Engineer: What is the target?

Analyst: A protein listed as cullin, an E3 ubiquitin ligase subunit, from Mycobacteriaceae, possibly just one domain. Our binder is a nanobody.

Engineer: The target sequence is: MDLVDPGAESPRETWLRLLLIRAGFPRPQTQIPVYDEYGQLVAVIDMGWAGIKVGVDYEGDHHRTDRRTFNKDIKRAEALTELGWTDVRVTVEDTEGGIIWRVSAAWQRRT

The starting nanobody, numbered sequentially along its chain, is: QVQLAESGGGLVQPGGSLRLSCSASGGTDSLYIMGWYRQAPGKQRELVASILLSDSGYTNYADSVKGRFTISRDNVEKRVYLEMNNLKPEDTAVYYCNAVSLVVKYWGQGTQVTVSS

Predicted starting complex, target first:
Amino acid sequence: MDLVDPGAESPRETWLRLLLIRAGFPRPQTQIPVYDEYGQLVAVIDMGWAGIKVGVDYEGDHHRTDRRTFNKDIKRAEALTELGWTDVRVTVEDTEGGIIWRVSAAWQRRT
Amino acid sequence: QVQLAESGGGLVQPGGSLRLSCSASGGTDSLYIMGWYRQAPGKQRELVASILLSDSGYTNYADSVKGRFTISRDNVEKRVYLEMNNLKPEDTAVYYCNAVSLVVKYWGQGTQVTVSS
């Protein structure tokens, strides 16, 4: 099921997951649901480590000119932060070394 | 439980060099990252440098120390080093060794580095 598999990881997400594994991080969990204190789903994180609340999301190459989409992204980020997550957002503009640096920093910032 | 033991701090003149050492013992196979933080008086503790403990050995540095500091490891002695060159007064701080597992962060007791004429 190639075209409309809602659980399928994109090629860019696959690349990112493999980068983290090759860098020496433990194998990340994928498609991590995050619920608030009321049981409401607030986010599905592409990959990460739920036990330490470190997530890594691949952002598509797009401009944030759609106000509705932009506001939803802000609310998602606020909700994740309120729930104790550090979510590293990766774009096509990021280098491999930069990604590894930011994920390492997220591991270090968790308490 | 992992224990971290630090050494190598001291007083040096501007432009001088120091080498910090941190040895890890205990359940070290559970560690993924080791590194160094520093805390100057009145400031928050900040990351200085880190190294992944995998075969990749990726290193990361704070912008303020790039080109002057080098983190490395010694697999035989189970140690991590911070070579600090061209030290400046703003590098004055307590330096802490840090190690990170999936469940816990470990900290050393800290070693004072003072850069002063």

Where is the site?

Analyst: It spans target residues Arg22 to Pro26, the region around Trp49 and Ile52, and a helix and loop from Gly97 to Arg110. Every structure and binding effect here is computed, not measured. The starting nanobody has no reliable pose, and each mutant is compared with the incumbent, the best design so far.

Engineer: Is p.Tyr32Val, in CDR1, likely to harm binding?

Analyst: No, it is likely beneficial and becomes the incumbent. A pose emerges, with valine against target Phe25, Pro26 and Trp107. A compact hydrophobic group probably fits among these rings better than tyrosine.

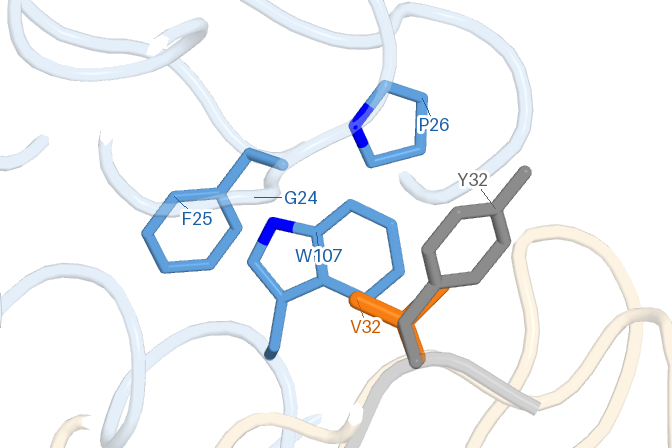
The p.Tyr32Val swap near target Phe25, Pro26 and Trp107, with the old side chain gray, the new orange and target residues blue. Only one of the repeated predictions is pictured each time, with dashes for its possible hydrogen bonds; the discussion ignores those that don't recur across predictions.

Engineer: Does the p.Leu52His mutant, in CDR2, hold on as well?

Analyst: No, its predicted hold is far weaker. Leucine rests on target Ala23, Gly24 and Phe25, whereas histidine yields no reliable pose. A polar ring may suit that nonpolar patch poorly.

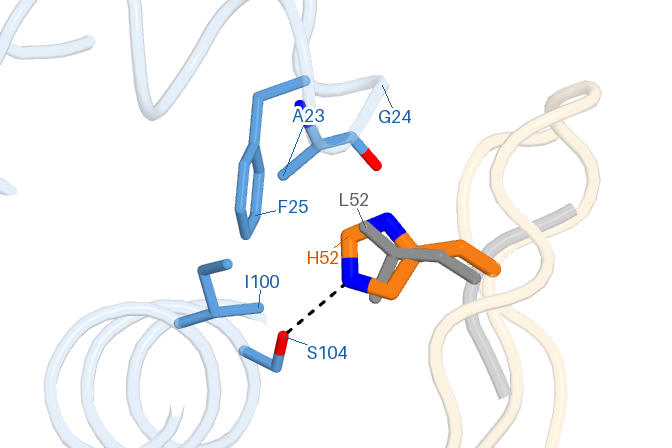
The p.Leu52His swap near target Ala23, Gly24 and Phe25.

Engineer: Does p.Leu102Tyr, in CDR3, reduce affinity?

Analyst: Yes, predicted affinity falls sharply. Leucine lies against target Pro26, Trp49 and Trp107, and tyrosine leaves the pose uncertain. Its rigid ring may be too bulky there.

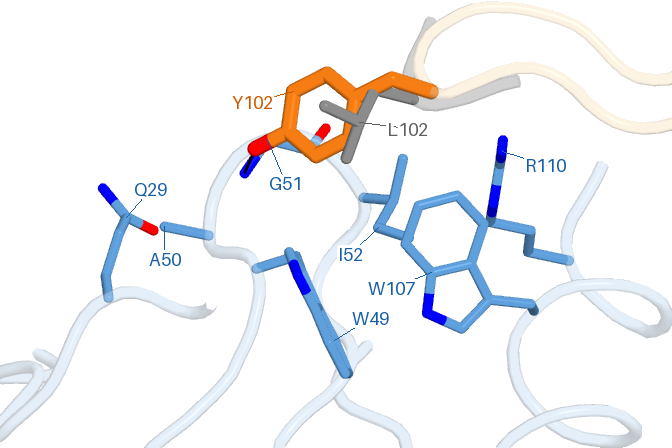
The p.Leu102Tyr swap near target Trp49, Ile52 and Trp107.

Engineer: Is p.Ser56Asp + p.Lys105Leu likely to be harmful?

Analyst: Yes, likely harmful. In CDR2, Ser56 hydrogen-bonds to the backbone of target Ala23, while aspartate makes no lasting contact. In CDR3, leucine still touches target Gln108 but loses lysine's bonds to the Gln108 and Arg110 backbone. Either loss could be responsible.

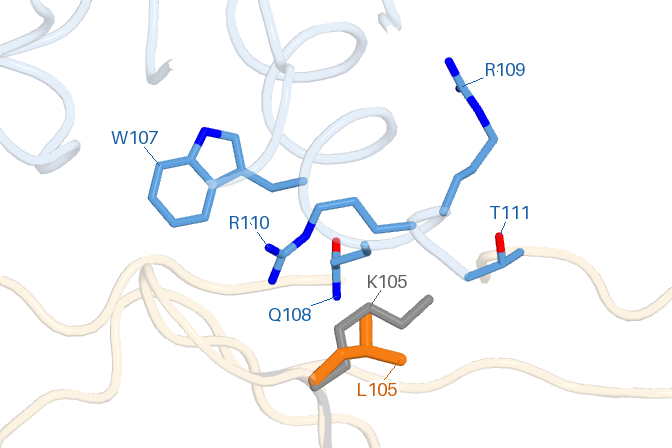
The p.Lys105Leu swap near target Gln108, Arg109 and Arg110.

Engineer: Does p.Val32Ile keep the same hold?

Analyst: No, it is predicted to hold far less well, with no convincing pose. Isoleucine adds just one carbon, which suggests that valine's space beside target Phe25, Pro26 and Trp107 is tight.

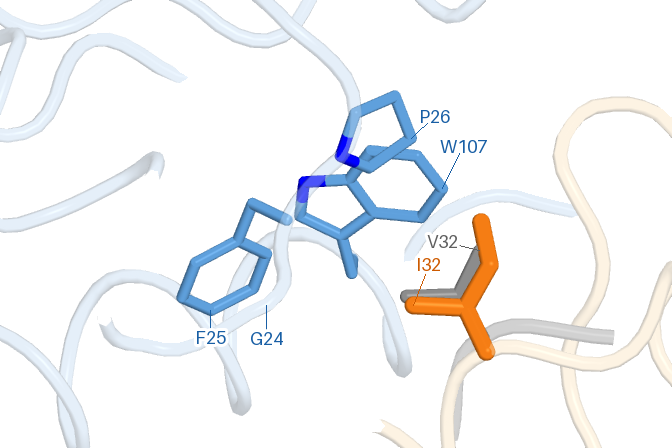
The p.Val32Ile swap near target Phe25, Pro26 and Trp107.

Engineer: Does p.Ile33His, next along CDR1, lower affinity?

Analyst: Yes, steeply, by prediction. Isoleucine sits against Ser104, Trp107 and Gln108 on the target helix, but histidine finds no dependable pose. A flat, polar ring probably cannot reproduce that packing.

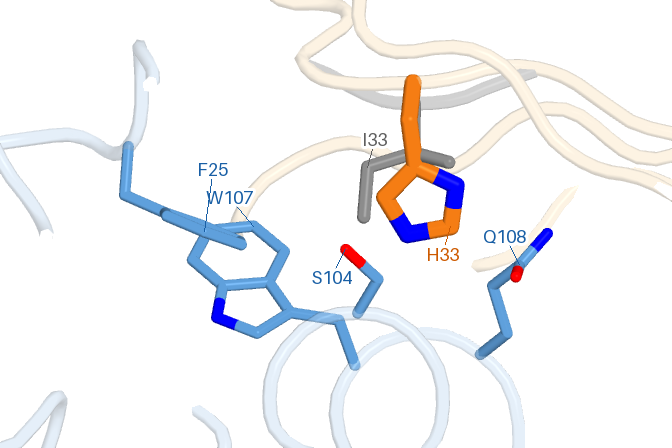
The p.Ile33His swap, overlaid on the earlier pose, near target Ser104, Trp107 and Gln108.

Engineer: Is p.Leu52Val likely to hurt binding?

Analyst: Yes, likely very harmful, and the pose becomes unreliable. Valine is hydrophobic but shorter, so it may fail to span target Ala23 to Phe25 as leucine does.

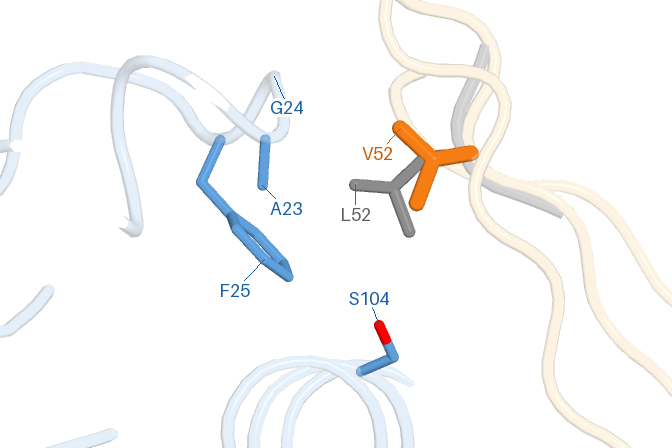
The p.Leu52Val swap, overlaid on the earlier pose, near target Ala23, Gly24 and Phe25.

Engineer: Does p.Ile33Leu + p.Ser56Glu hold on as well?

Analyst: No, its modelled hold is weaker. Leucine keeps isoleucine's helix contacts, while glutamate loses serine's backbone bond and only grazes target Arg22 and Ala23. That points toward position 56, though neither swap is isolated.

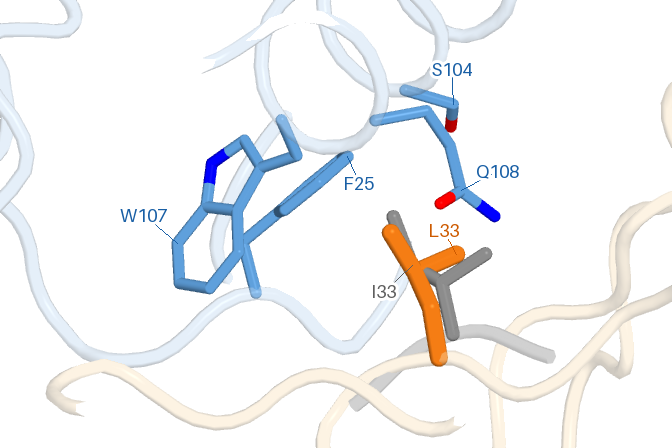
The p.Ile33Leu swap near target Ser104, Trp107 and Gln108.

Engineer: Does p.Asn98Leu, in CDR3, reduce affinity?

Analyst: No, it raises predicted affinity and becomes the incumbent. Asparagine's hydrogen bond to target Gln108 gives way to leucine packing. Binder Tyr37 now bonds to that glutamine, and binder Leu102 reaches target Ile52. The gain may come from adding packing while Gln108 keeps a polar partner.

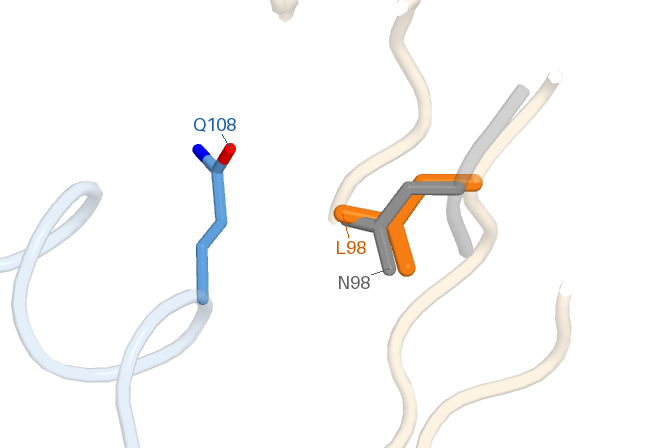
The p.Asn98Leu swap beside target Gln108.

Engineer: Is p.Ser54Asp, in CDR2, likely to be harmful?

Analyst: Yes, likely severely so. Serine hydrogen-bonds to the backbone of target Ala23, and aspartate gives no trustworthy pose. A carboxylate cannot donate a hydrogen bond and may be repelled by backbone oxygens.

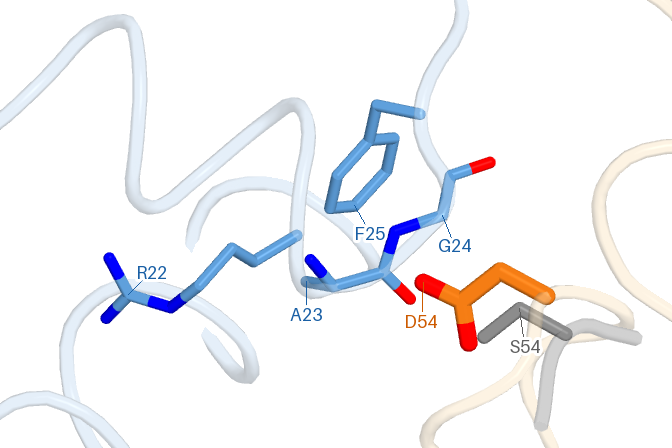
The p.Ser54Asp swap, overlaid on the earlier pose, near target Arg22, Ala23 and Gly24.

Engineer: Does p.Leu52Gln preserve the hold?

Analyst: No, the predicted hold is much weaker, with no settled pose. Glutamine has the reach, but its polar amide is probably a poor substitute for leucine against target Ala23 and Phe25.

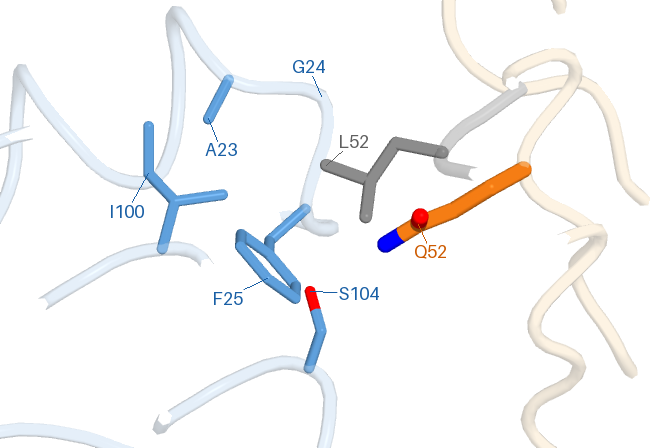
The p.Leu52Gln swap near target Ala23, Gly24 and Phe25.

Engineer: Does p.Leu98Pro cost affinity?

Analyst: Yes, a great deal in the prediction. Proline only brushes target Gln108, which leucine packs against. Binder Tyr37 shifts its bond to that residue's backbone and binder Ser50 loses its bond to Gln108, though small contacts appear elsewhere. Proline may also distort the nanobody's strand.

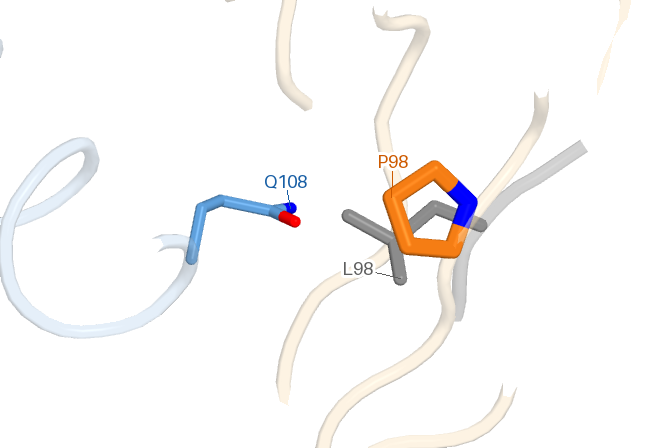
The p.Leu98Pro swap beside target Gln108.

Engineer: Is p.Leu52Trp likely to damage binding?

Analyst: Yes, likely badly, and no pose is credible. Tryptophan may overcrowd target Ala23 and Phe25. With the other swaps here, this suggests that both leucine's size and its nonpolar character matter.

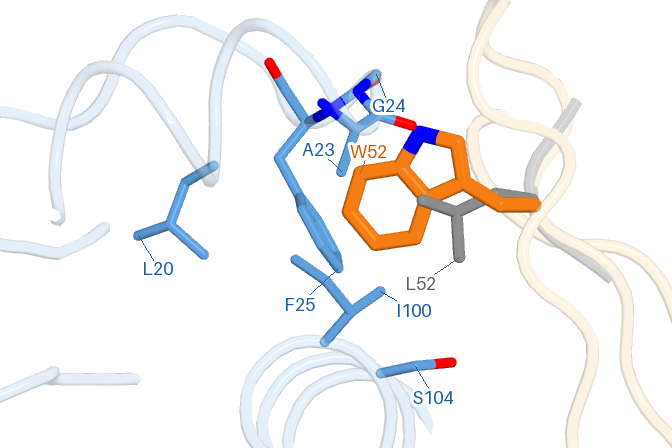
The p.Leu52Trp swap, overlaid on the earlier pose, near target Ala23, Gly24 and Phe25.

Engineer: Does p.Lys105Thr hold on as well?

Analyst: No, far less well by prediction, leaving the pose in doubt. Lysine bonds to the backbone of target Gln108 and Arg110, and threonine is probably too short to do so.

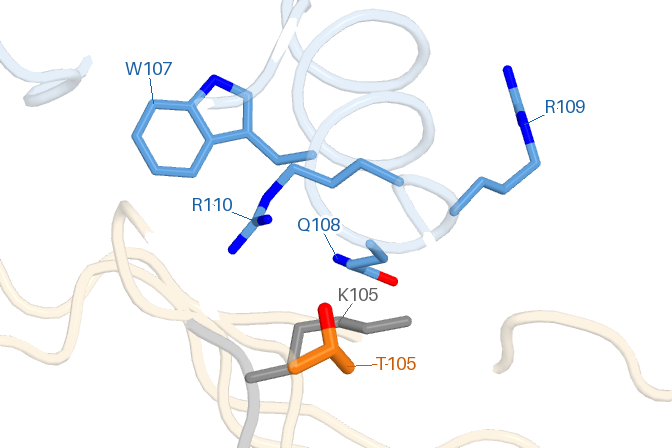
The p.Lys105Thr swap near target Gln108, Arg109 and Arg110.

Engineer: Does p.Val100Ala + p.Leu102Glu, both in CDR3, reduce affinity?

Analyst: No, it raises predicted affinity and becomes the incumbent. Alanine keeps valine's contact with target Trp107. Glutamate retains leucine's packing on target Trp49 and Trp107, adds Pro26, and forms a backbone-to-backbone bond with Ile52. Binder Leu47 gains target Ala105, while Tyr37, Ser50 and Ser54 on the binder lose hydrogen bonds. The interface seems to resettle, and neither swap can take sole credit.

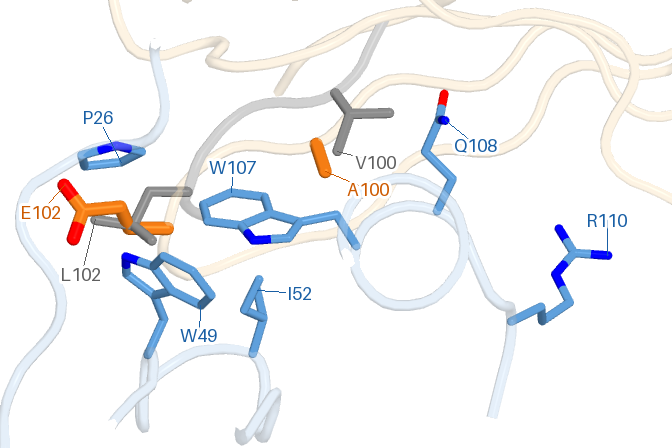
The p.Val100Ala + p.Leu102Glu swaps near target Pro26, Trp49, Ile52 and Trp107.

Engineer: Is p.Val32Gly likely to be harmful?

Analyst: Yes, likely very harmful, with no firm pose. Glycine removes the side chain touching target Pro26 and Trp107, perhaps leaving a gap and loosening the loop.

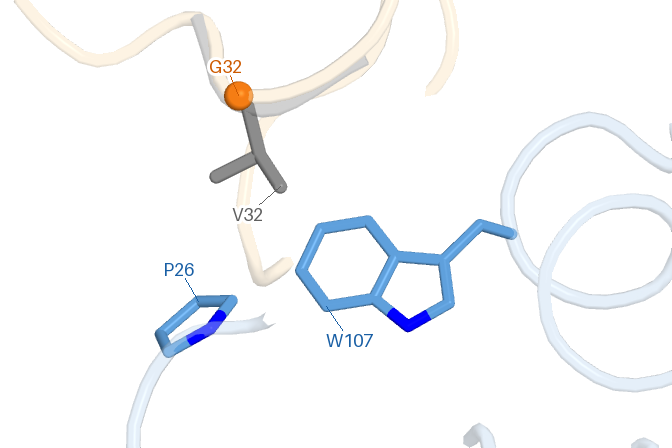
The p.Val32Gly swap, overlaid on the earlier pose, near target Pro26 and Trp107.

Engineer: Does p.Lys105Gly hold the target equally well?

Analyst: No, its computed hold is far poorer and its pose unresolved. Lysine now lies along target Ile52 and Trp107 and bonds to the Ala106 and Arg109 backbone. Glycine offers neither the long stem nor the amino tip.

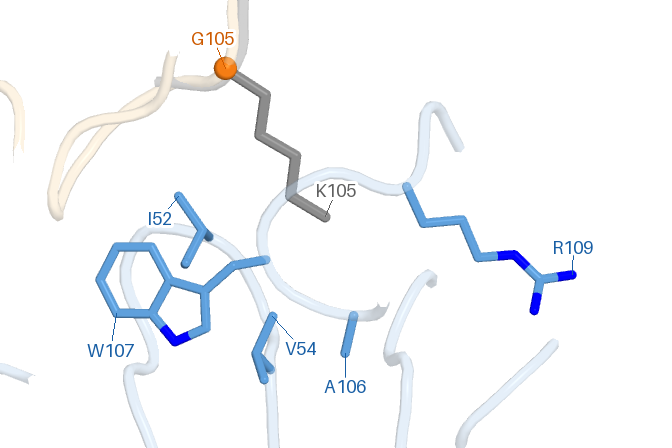
The p.Lys105Gly swap, overlaid on the earlier pose, near target Ile52, Ala106, Trp107 and Arg109.

Engineer: Does p.Leu98Gln + p.Lys105Gln lower affinity?

Analyst: Yes, predicted affinity drops sharply, without a reliable pose. One swap makes the contact with target Gln108 polar, and the other replaces lysine's charged, backbone-bonding tip with a shorter, neutral amide. Their effects cannot be separated.

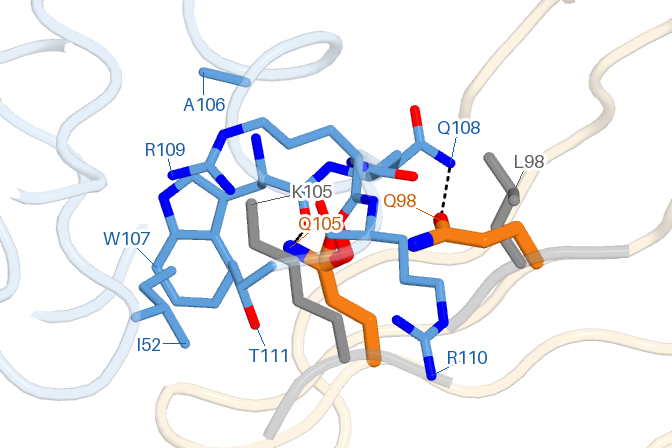
The p.Leu98Gln + p.Lys105Gln swaps near target Ala106, Trp107, Gln108 and Arg109.

Engineer: Is p.Ser101Ala, in CDR3, likely to harm binding?

Analyst: Yes, likely a great deal. Serine only skims target Ile52 and Trp107. With alanine, the backbone at binder positions 101 and 102 bonds to target Arg110, while binder Glu102 and Lys105 lose target Ile52. Serine may support the loop's shape, but these mixed changes don't explain so large a drop.

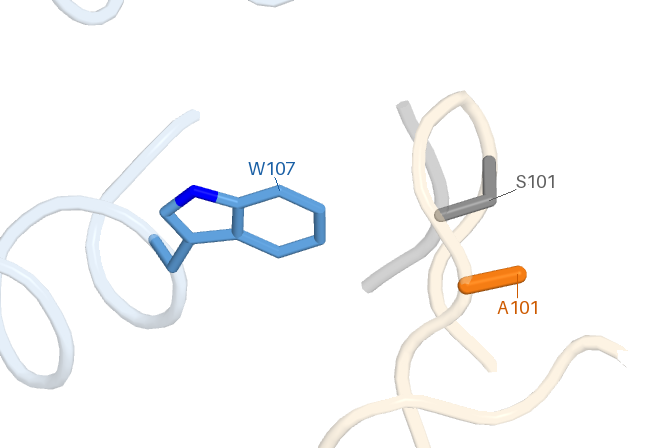
The p.Ser101Ala swap beside target Trp107.

Engineer: Which design is best overall?

Analyst: The one carrying p.Tyr32Val + p.Asn98Leu + p.Val100Ala + p.Leu102Glu. It is predicted to bind far better than the start, with moderate confidence in its interface.

Its sequence is: QVQLAESGGGLVQPGGSLRLSCSASGGTDSLVIMGWYRQAPGKQRELVASILLSDSGYTNYADSVKGRFTISRDNVEKRVYLEMNNLKPEDTAVYYCLAASEVVKYWGQGTQVTVSS

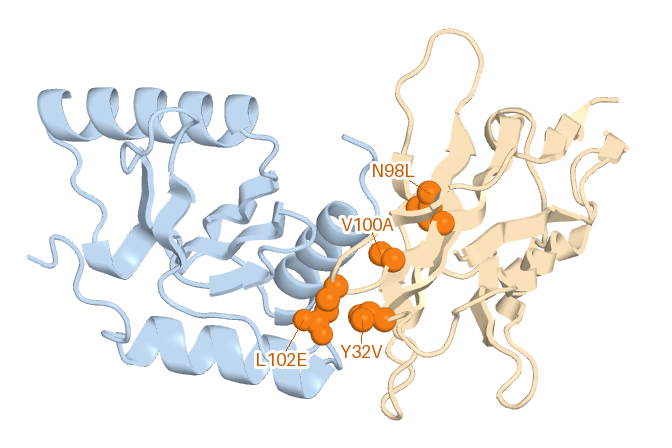
The final complex, target pale blue and binder pale orange, with side chains that differ from the start as orange spheres.

Engineer: What does this target want from a binder?

Analyst: The predictions favor closely sized nonpolar side chains: binder Val32 against target Pro26 and Trp107, Ile33 along the helix, Leu52 on Ala23 to Phe25, and Leu98 on Gln108. The binder's framework adds Tyr37 against target Gln108, and Leu47, Asn60 and Ala62 around Trp101, though none of these is varied.

They also favor hydrogen bonds to exposed target backbone, from binder Ser56 and the long, charged Lys105. Binder Ala100 and Glu102 are supported as a pair, and the serines at 54 and 101 are best retained.

On the binder, they argue against growing or removing the side chain at 32, resizing or adding polarity at 52, histidine at 33, proline at 98, tyrosine at 102 and shorter, uncharged residues at 105. Aspartate at 54 is disfavored too, as are acidic residues at 56, although that evidence comes only from paired swaps.